Mutations in a nanobody designed against a rhodanese-like domain-containing protein

Target, a rhodanese-like domain-containing protein from Actinomycetota: MPSIFDSDDIEVSPEQTAKALTDGSAQVIDVREQYEWDAGRIEGTTHIELERLAANAATIDRDKPVIFHCRLGARSAMAAQAFRASGYDAYSMAGGIQLWDDQRRPLIPENGTVADH

Starting nanobody, numbered sequentially along the chain: QLQLVETGGGLVKPGGSLRLSCVVSGFTLTYYLMAWVRQAPGKELEWVSSIVWGDGTTYYEDSVKGRFTISTDNAKNTLYLQMSSLKPEDTAVYYCARINVLLLRSVEGVDHWGQGTQVTVSS

Structure prediction before any mutation:
């Protein structure tokens, strides 16, 4: 069974995340707050705020890798660890959407930004 | 190994302010979620506030929102709770806690407790 992710490493890069979005090999979930999502987001991602993840866990496919992301990686790393404890094939995008934006990867909407706290 | 040590409790008049501190040691993780939980005399434990250590995202129970501020100081490995506009109903033992990200607003999510510090708000 081929996997583009090493299960021993919970972090994946923005490049790996972009590839997974393009080829559909992972579901990507933005766990940031609503105002952060509204300011700018990665196309193809699903928004589930961190505090609502447990209540929405059934909407996340257990048979497919899931990549969580947040602003810097803190919230998403904790989410990935928690979901691995429940048997999900879970990862966190290293550096978050901030690193994605620093690498000049696209955001939506046009002129979207990474909000600060 | 993980140790949470609270200080800063005491007696204060209604309307007053107090800052609680919690020194955190023994962690091996880069990111974690910390909380304050309180227990008033004869009452159940009540979650008060949580903070994501590392990016500063905060969460508050409705009755303290606007009056309490949770914060961290990485250089001192210290979690704070700044309490303002204190009321007699804020009287409680306050616990510093580490809390599970999936239960971040719930006492049931706490997996490590400090010893507690008493806050008394009285005339």
């Amino acid at each position: 069974m081929p996997s583009i992710f090493d299960s021993d490493d919970i972090e994946v890069s923005p490049e790996q995340t972009a590839k997974a979005l393009t080829d559909g090999s992972a579901q990507v979930i933005d766990v940031r707050e609503q105002y952060e999502w509204d300011a700018g987001r990665i196309e193809g991602t699903t928004h589930i705020e961190l505090e609502r993840l447990a209540a929405n866990a059934a909407t996340i496919d257990r048979d497919k890798p899931v990549i969580f992301h947040c602003r810097l990686g803190a919230r998403s790393a904790m989410a990935a660890q928690a979901f691995r404890a429940s048997g999900y094939d879970a990862y966190s995008m290293a550096g978050g959407i901030q690193l994605w934006d620093d690498q000049r990867r696209p955001l939506i909407p046009e002129n979207g930004t990474v909000a600060d706290h | 190994q993980l140790q949470l040590v609270e200080t800063g409790g005491g007696l204060v008049k209604p309307g007053g302010s107090l800052r609680l501190s919690c020194v955190v040691s023994g962690f091996t993780l880069t990111y974690y979620l910390m909380a304050w939980v309180r227990q008033a005399p004869g009452k159940e434990l009540e979650w008060v506030s949580s903070i994501v250590w590392g990016d500063g995202t905060t969460y508050y129970e409705d009755s303290v929102k606007g009056r309490f501020t949770i914060s961290t100081d990485n250089a001192k490995n210290t979690l704070y709770l700044q309490m303002s506009s204190l009321k007699p109903e804020d009287t409680a033992v306050y616990y510093c806690a580490r809390i599970n990200v999936l239960l971040l607003r719930s006492v049931e999510g706490v997996d490590h407790w400090g010893q507690g510090t008493q806050v008394t708000v009285s005339s």

All structures and effects on binding described here are computed predictions, not experimental measurements.

1. Leu104Lys replaces a leucine in the nanobody's CDR3 that rests against Leu50 and Glu51 in a target helix. The variant scores far below the starting design and is dropped. No reliable binding pose emerges. Although lysine could pair with Glu51, the site probably needs a nonpolar side chain beside Leu50.

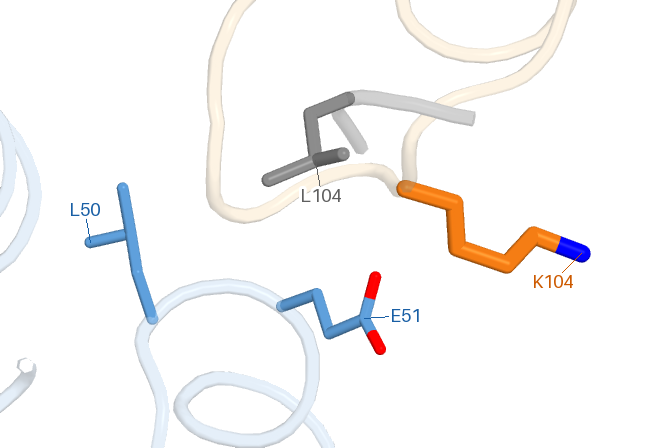
Leu104Lys beside target Leu50 and Glu51, with the old side chain in gray, the new one in orange and target residues in blue. In every panel, a dashed line is a polar contact in that particular model; the discussion ignores those that don't recur across predictions.

2. Tyr31Met changes a CDR1 tyrosine that lies across the target's helical Ala74, Ala77 and Met78. The score falls far below that of the start, so tyrosine stays. The nanobody can no longer be placed with confidence, suggesting that a flexible chain cannot substitute for a broad ring on this nonpolar surface.

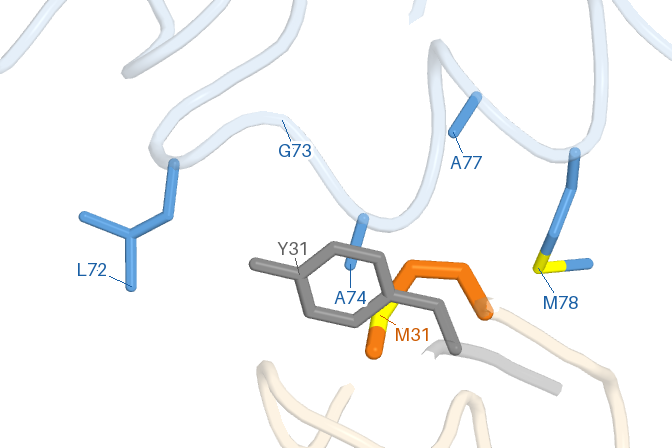
Tyr31Met with target Leu72, Gly73, Ala74, Ala77 and Met78.

3. Leu33Tyr enlarges a CDR1 residue that only grazes target Met78. This variant also scores far below the start and is discarded. Its pose is uncertain, but there may be too little room for a rigid ring here.

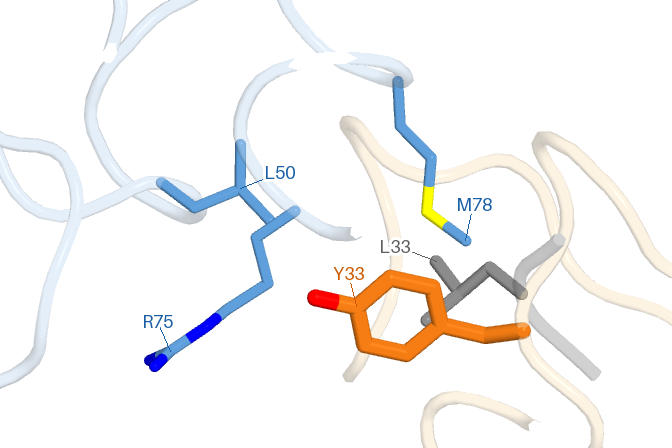
Leu33Tyr with target Leu50, Arg75 and Met78.

4. Leu104Ser puts a small polar residue in place of the CDR3 leucine that contacts target Leu50 and Glu51. Scoring far below the start, it is rejected. As with lysine, no dependable complex is predicted, which points to the loss of nonpolar surface as the shared problem.

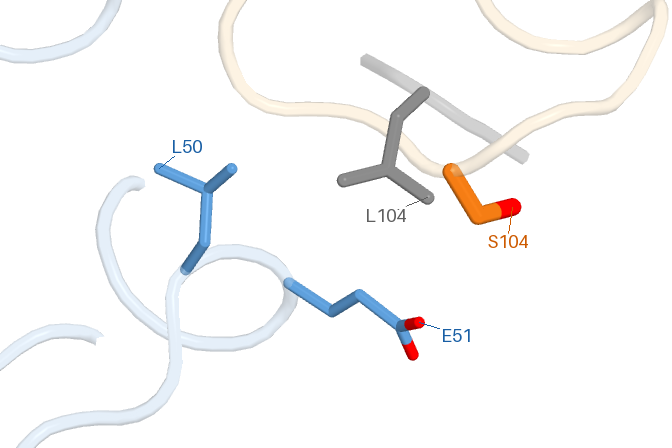
Leu104Ser beside target Leu50 and Glu51.

5. Leu102Arg alters another CDR3 leucine, which sits against the target's helical Ala82 and Phe83. The result is a score far below the start, and leucine is retained. The prediction settles on no clear pose, plausibly because burying a charged group in this hydrophobic patch is costly.

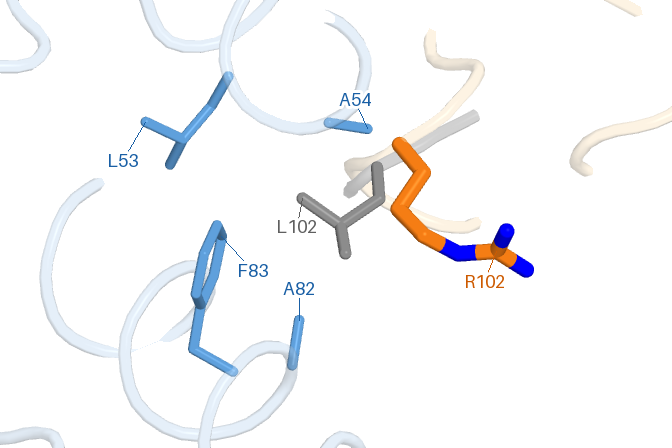
Leu102Arg with target Leu53, Ala54, Ala82 and Phe83.

6. Arg105Gly removes a CDR3 side chain that lies along target Glu51 and forms a salt bridge with it. The variant scores below the start and is not kept. Glycine makes no lasting contact, and the neighboring nanobody Leu104 loses touch with target Leu50. Arginine may therefore help position the loop as well as engage Glu51.

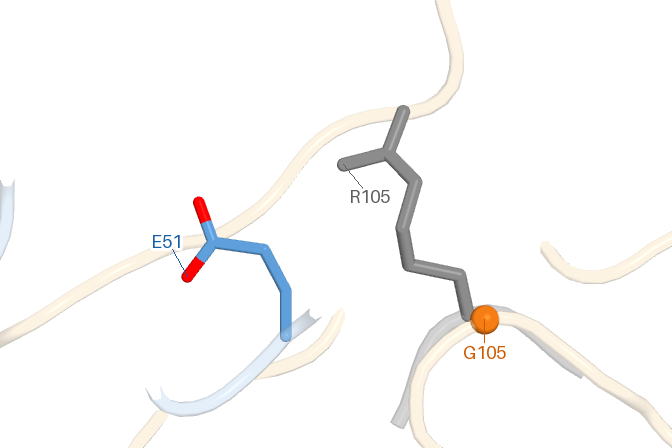
Arg105Gly beside target Glu51.

7. Asp55Thr replaces a CDR2 aspartate that touches target Ala74 and Arg75, forming a salt bridge with the latter. It scores far below the start, which remains the best design so far. No trustworthy pose results. Neutral, branched threonine may reproduce neither the polar interactions of aspartate nor the loop shape it supports.

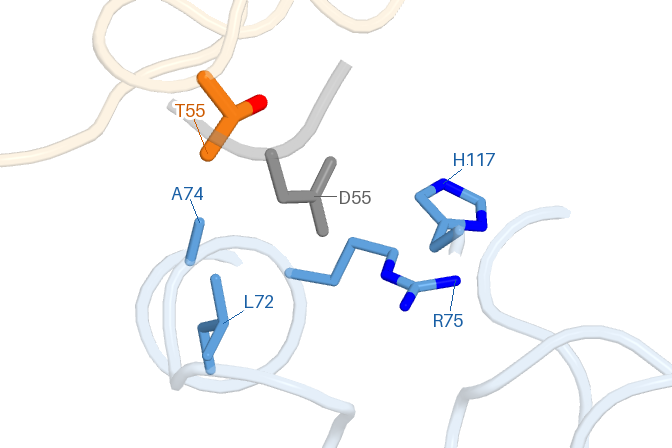
Asp55Thr with target Leu72, Ala74, Arg75 and His117.

8. Tyr31Trp/Val101Met enlarges both the CDR1 tyrosine on target Ala74, Ala77 and Met78 and the CDR3 valine on target Leu50 and Met78. The pair scores below the start, and neither mutation is kept. Trp31 still touches the alanines but not Met78, while Met101 finds no stable partner. Nanobody Val52 also loses Met78, and nanobody Leu102 trades target Phe83 for Leu50 and Met78. Disturbed hydrophobic packing is a likely cause, although the effects of the two mutations cannot be separated.

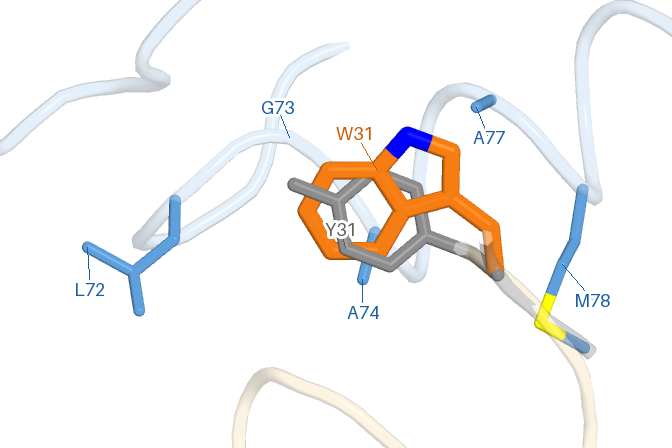
Tyr31Trp with target Leu72, Gly73, Ala74, Ala77 and Met78.

9. Leu33Ile/Thr57Asp changes the CDR1 leucine that brushes target Met78 and a CDR2 threonine hydrogen-bonded to target His117. This variant scores above the start and becomes the best design so far. Ile33 now sits against Met78, while Asp57 touches His117 and forms salt bridges with target Arg71 and Arg75. Elsewhere in the nanobody, Val52 shifts from target Met78 to Ala74, Asp55 exchanges its Arg75 salt bridge for a hydrogen bond to the Ala74 backbone, and Tyr59 moves a hydrogen bond from target Glu33 to His117. Closer packing, new charge pairing or both could explain the gain.

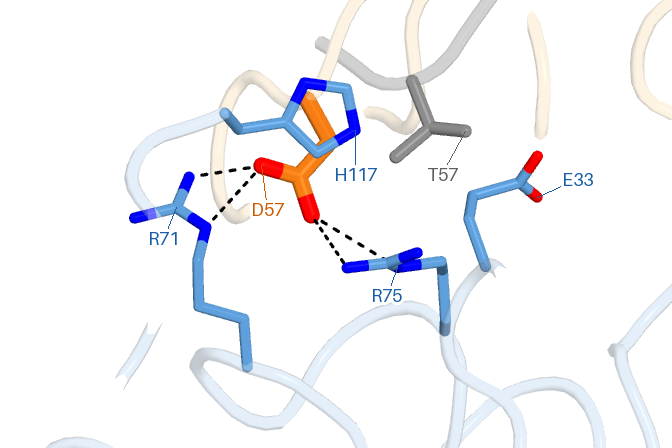
Thr57Asp with target Glu33, Arg71, Arg75 and His117.

10. Tyr59Trp replaces a CDR2 tyrosine that now leans on target His117 and hydrogen-bonds to it and to Arg75. The variant scores about level with the best design so far, so tyrosine stays. Trp59 contacts both residues and hydrogen-bonds instead to target Glu33. Nanobody Tyr31 and Val101 gain packing while Val52 and Leu102 lose some, and these changes may roughly cancel.

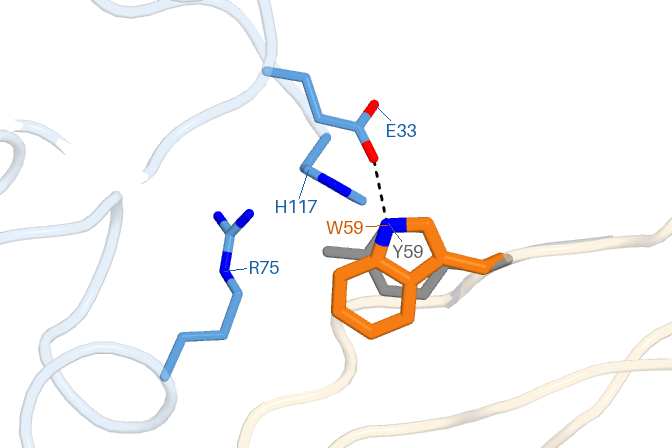
Tyr59Trp with target Glu33, Arg75 and His117.

11. Asp55Ser shortens the CDR2 aspartate, which at this stage contacts target Leu72 and Ala74 and hydrogen-bonds to the Ala74 backbone. The score lands far below the best design so far, and aspartate is retained. The complex is no longer well defined. Because Asp55 has no salt bridge to lose here, its value probably extends to hydrogen bonding or loop geometry.

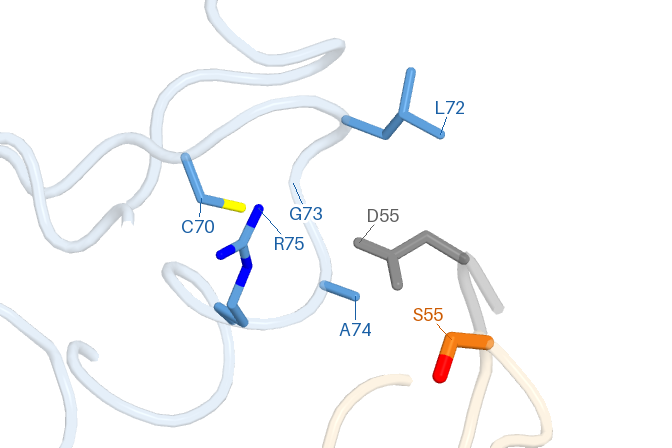
Asp55Ser with target Cys70, Leu72, Gly73, Ala74 and Arg75.

12. Leu104Pro changes the CDR3 leucine that covers target Leu50 and Glu51 and now hydrogen-bonds to Glu51 through its own backbone. It scores below the best design so far and is set aside. Proline still touches Glu51 but loses Leu50 and the hydrogen bond, and nanobody Tyr59 loses its bond to target His117. Proline's shorter reach and lack of a backbone NH likely account for the local losses.

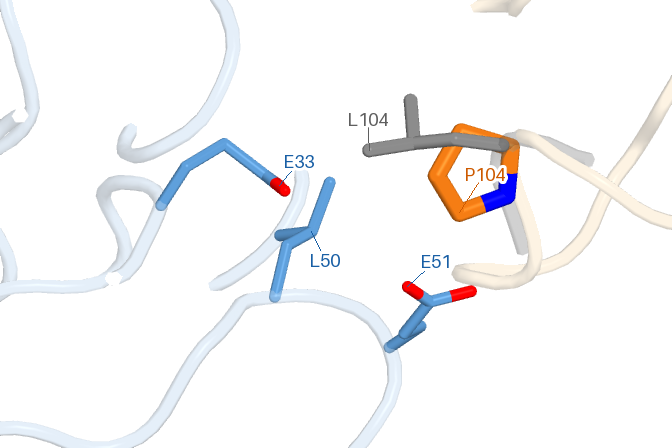
Leu104Pro with target Glu33, Leu50 and Glu51.

13. Thr58Asp adds a negative charge at a CDR2 position in only marginal contact with target His117. The variant scores far below the best design so far and is dropped. It yields no reliable pose, and the slight original contact does not explain so large an effect.

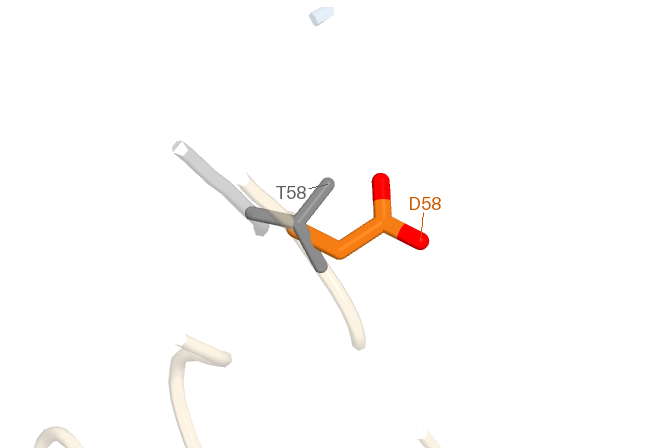
Thr58Asp, with no target residue near enough to be drawn.

14. Asp57Gln puts a longer, neutral side chain in place of the CDR2 aspartate that pairs with target Arg71 and Arg75 and touches His117. It scores above the best design so far and is carried forward with Ile33. The pose shifts, with Gln57 contacting target Glu33, Arg75 and His117 and hydrogen-bonding to Tyr35 and His117. Nanobody Asp55 gives up target Leu72 and the Ala74 backbone bond, regains the Arg75 salt bridge and bonds to His117, while nanobody Tyr31 recovers target Met78. An amide that both donates and accepts hydrogen bonds may suit this mixed-charge site better than a carboxylate.

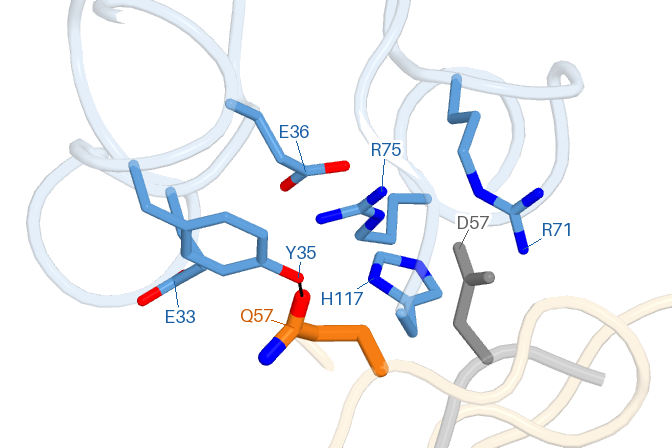
Asp57Gln with target Glu33, Tyr35, Glu36, Arg71, Arg75 and His117.

15. Asp55Phe replaces the CDR2 aspartate, which now forms salt bridges with target Arg71 and Arg75, a backbone hydrogen bond to Arg71 and a hydrogen bond to His117. With a score far below the best design so far, it is rejected. No convincing pose is found, probably because a bulky nonpolar ring cannot sustain this polar network.

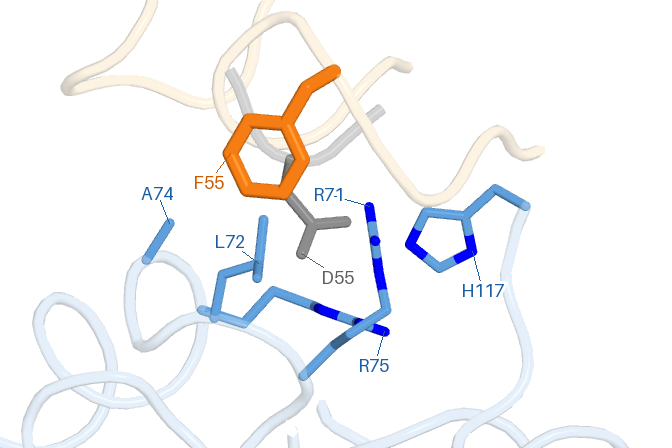
Asp55Phe laid onto the earlier design's pose, with target Arg71, Leu72, Ala74, Arg75 and His117.

16. Asn100His changes a CDR3 residue that has no consistent contact with the target. The variant scores above the best design so far and is kept. His100 only skims target Ala82. Nanobody Tyr59 and Leu104 gain packing against target Glu51, while nanobody Arg105 loses its salt bridge to that residue. The benefit may be indirect, through loop positioning, but the contacts do not clearly explain it.

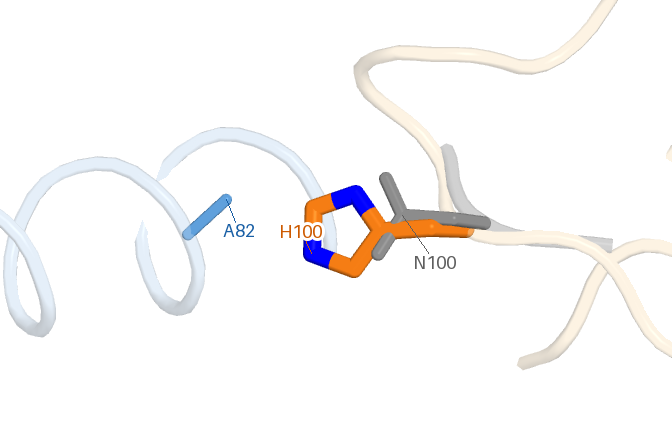
Asn100His beside target Ala82.

The best design overall, Leu33Ile/Thr57Gln/Asn100His, scores far above the start and has a confidently predicted interface: QLQLVETGGGLVKPGGSLRLSCVVSGFTLTYYIMAWVRQAPGKELEWVSSIVWGDGQTYYEDSVKGRFTISTDNAKNTLYLQMSSLKPEDTAVYYCARIHVLLLRSVEGVDHWGQGTQVTVSS

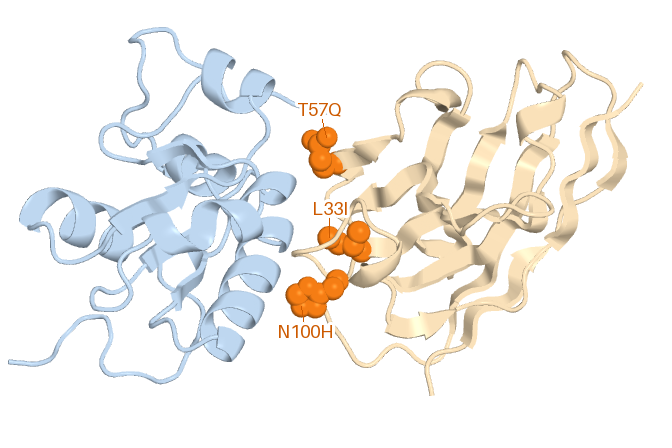
The final complex, with the target in pale blue, the nanobody in pale orange and side chains that differ from the start as orange spheres.

The predictions favor a nanobody that covers the target's helices with nonpolar side chains. Its aromatic Tyr31 lies over target Ala74, Ala77 and Met78, and its aliphatic Ile33 meets Met78, although isoleucine is never tested alone. In CDR3, Val101 covers target Leu50 and Met78, Leu102 covers target Leu53, Ala82 and Phe83, and Leu104 covers target Leu50 and Glu51. The long side chain of nanobody Arg105 also reaches Glu51, and histidine is preferred to asparagine at nanobody position 100.

In CDR2, the predictions favor Asp55 facing target Arg71, Arg75 and His117, and a neutral Gln57 hydrogen-bonding to target Tyr35 and His117. Nanobody Val52 rests on Arg75, and position 59 accepts tyrosine or tryptophan. The predictions disfavor replacing nanobody Asp55 with threonine, serine or phenylalanine, putting arginine at 102, or putting lysine, serine or proline at 104. They also weigh against methionine at 31, tyrosine at 33, aspartate at 58, glycine at 105 and the combination Tyr31Trp/Val101Met.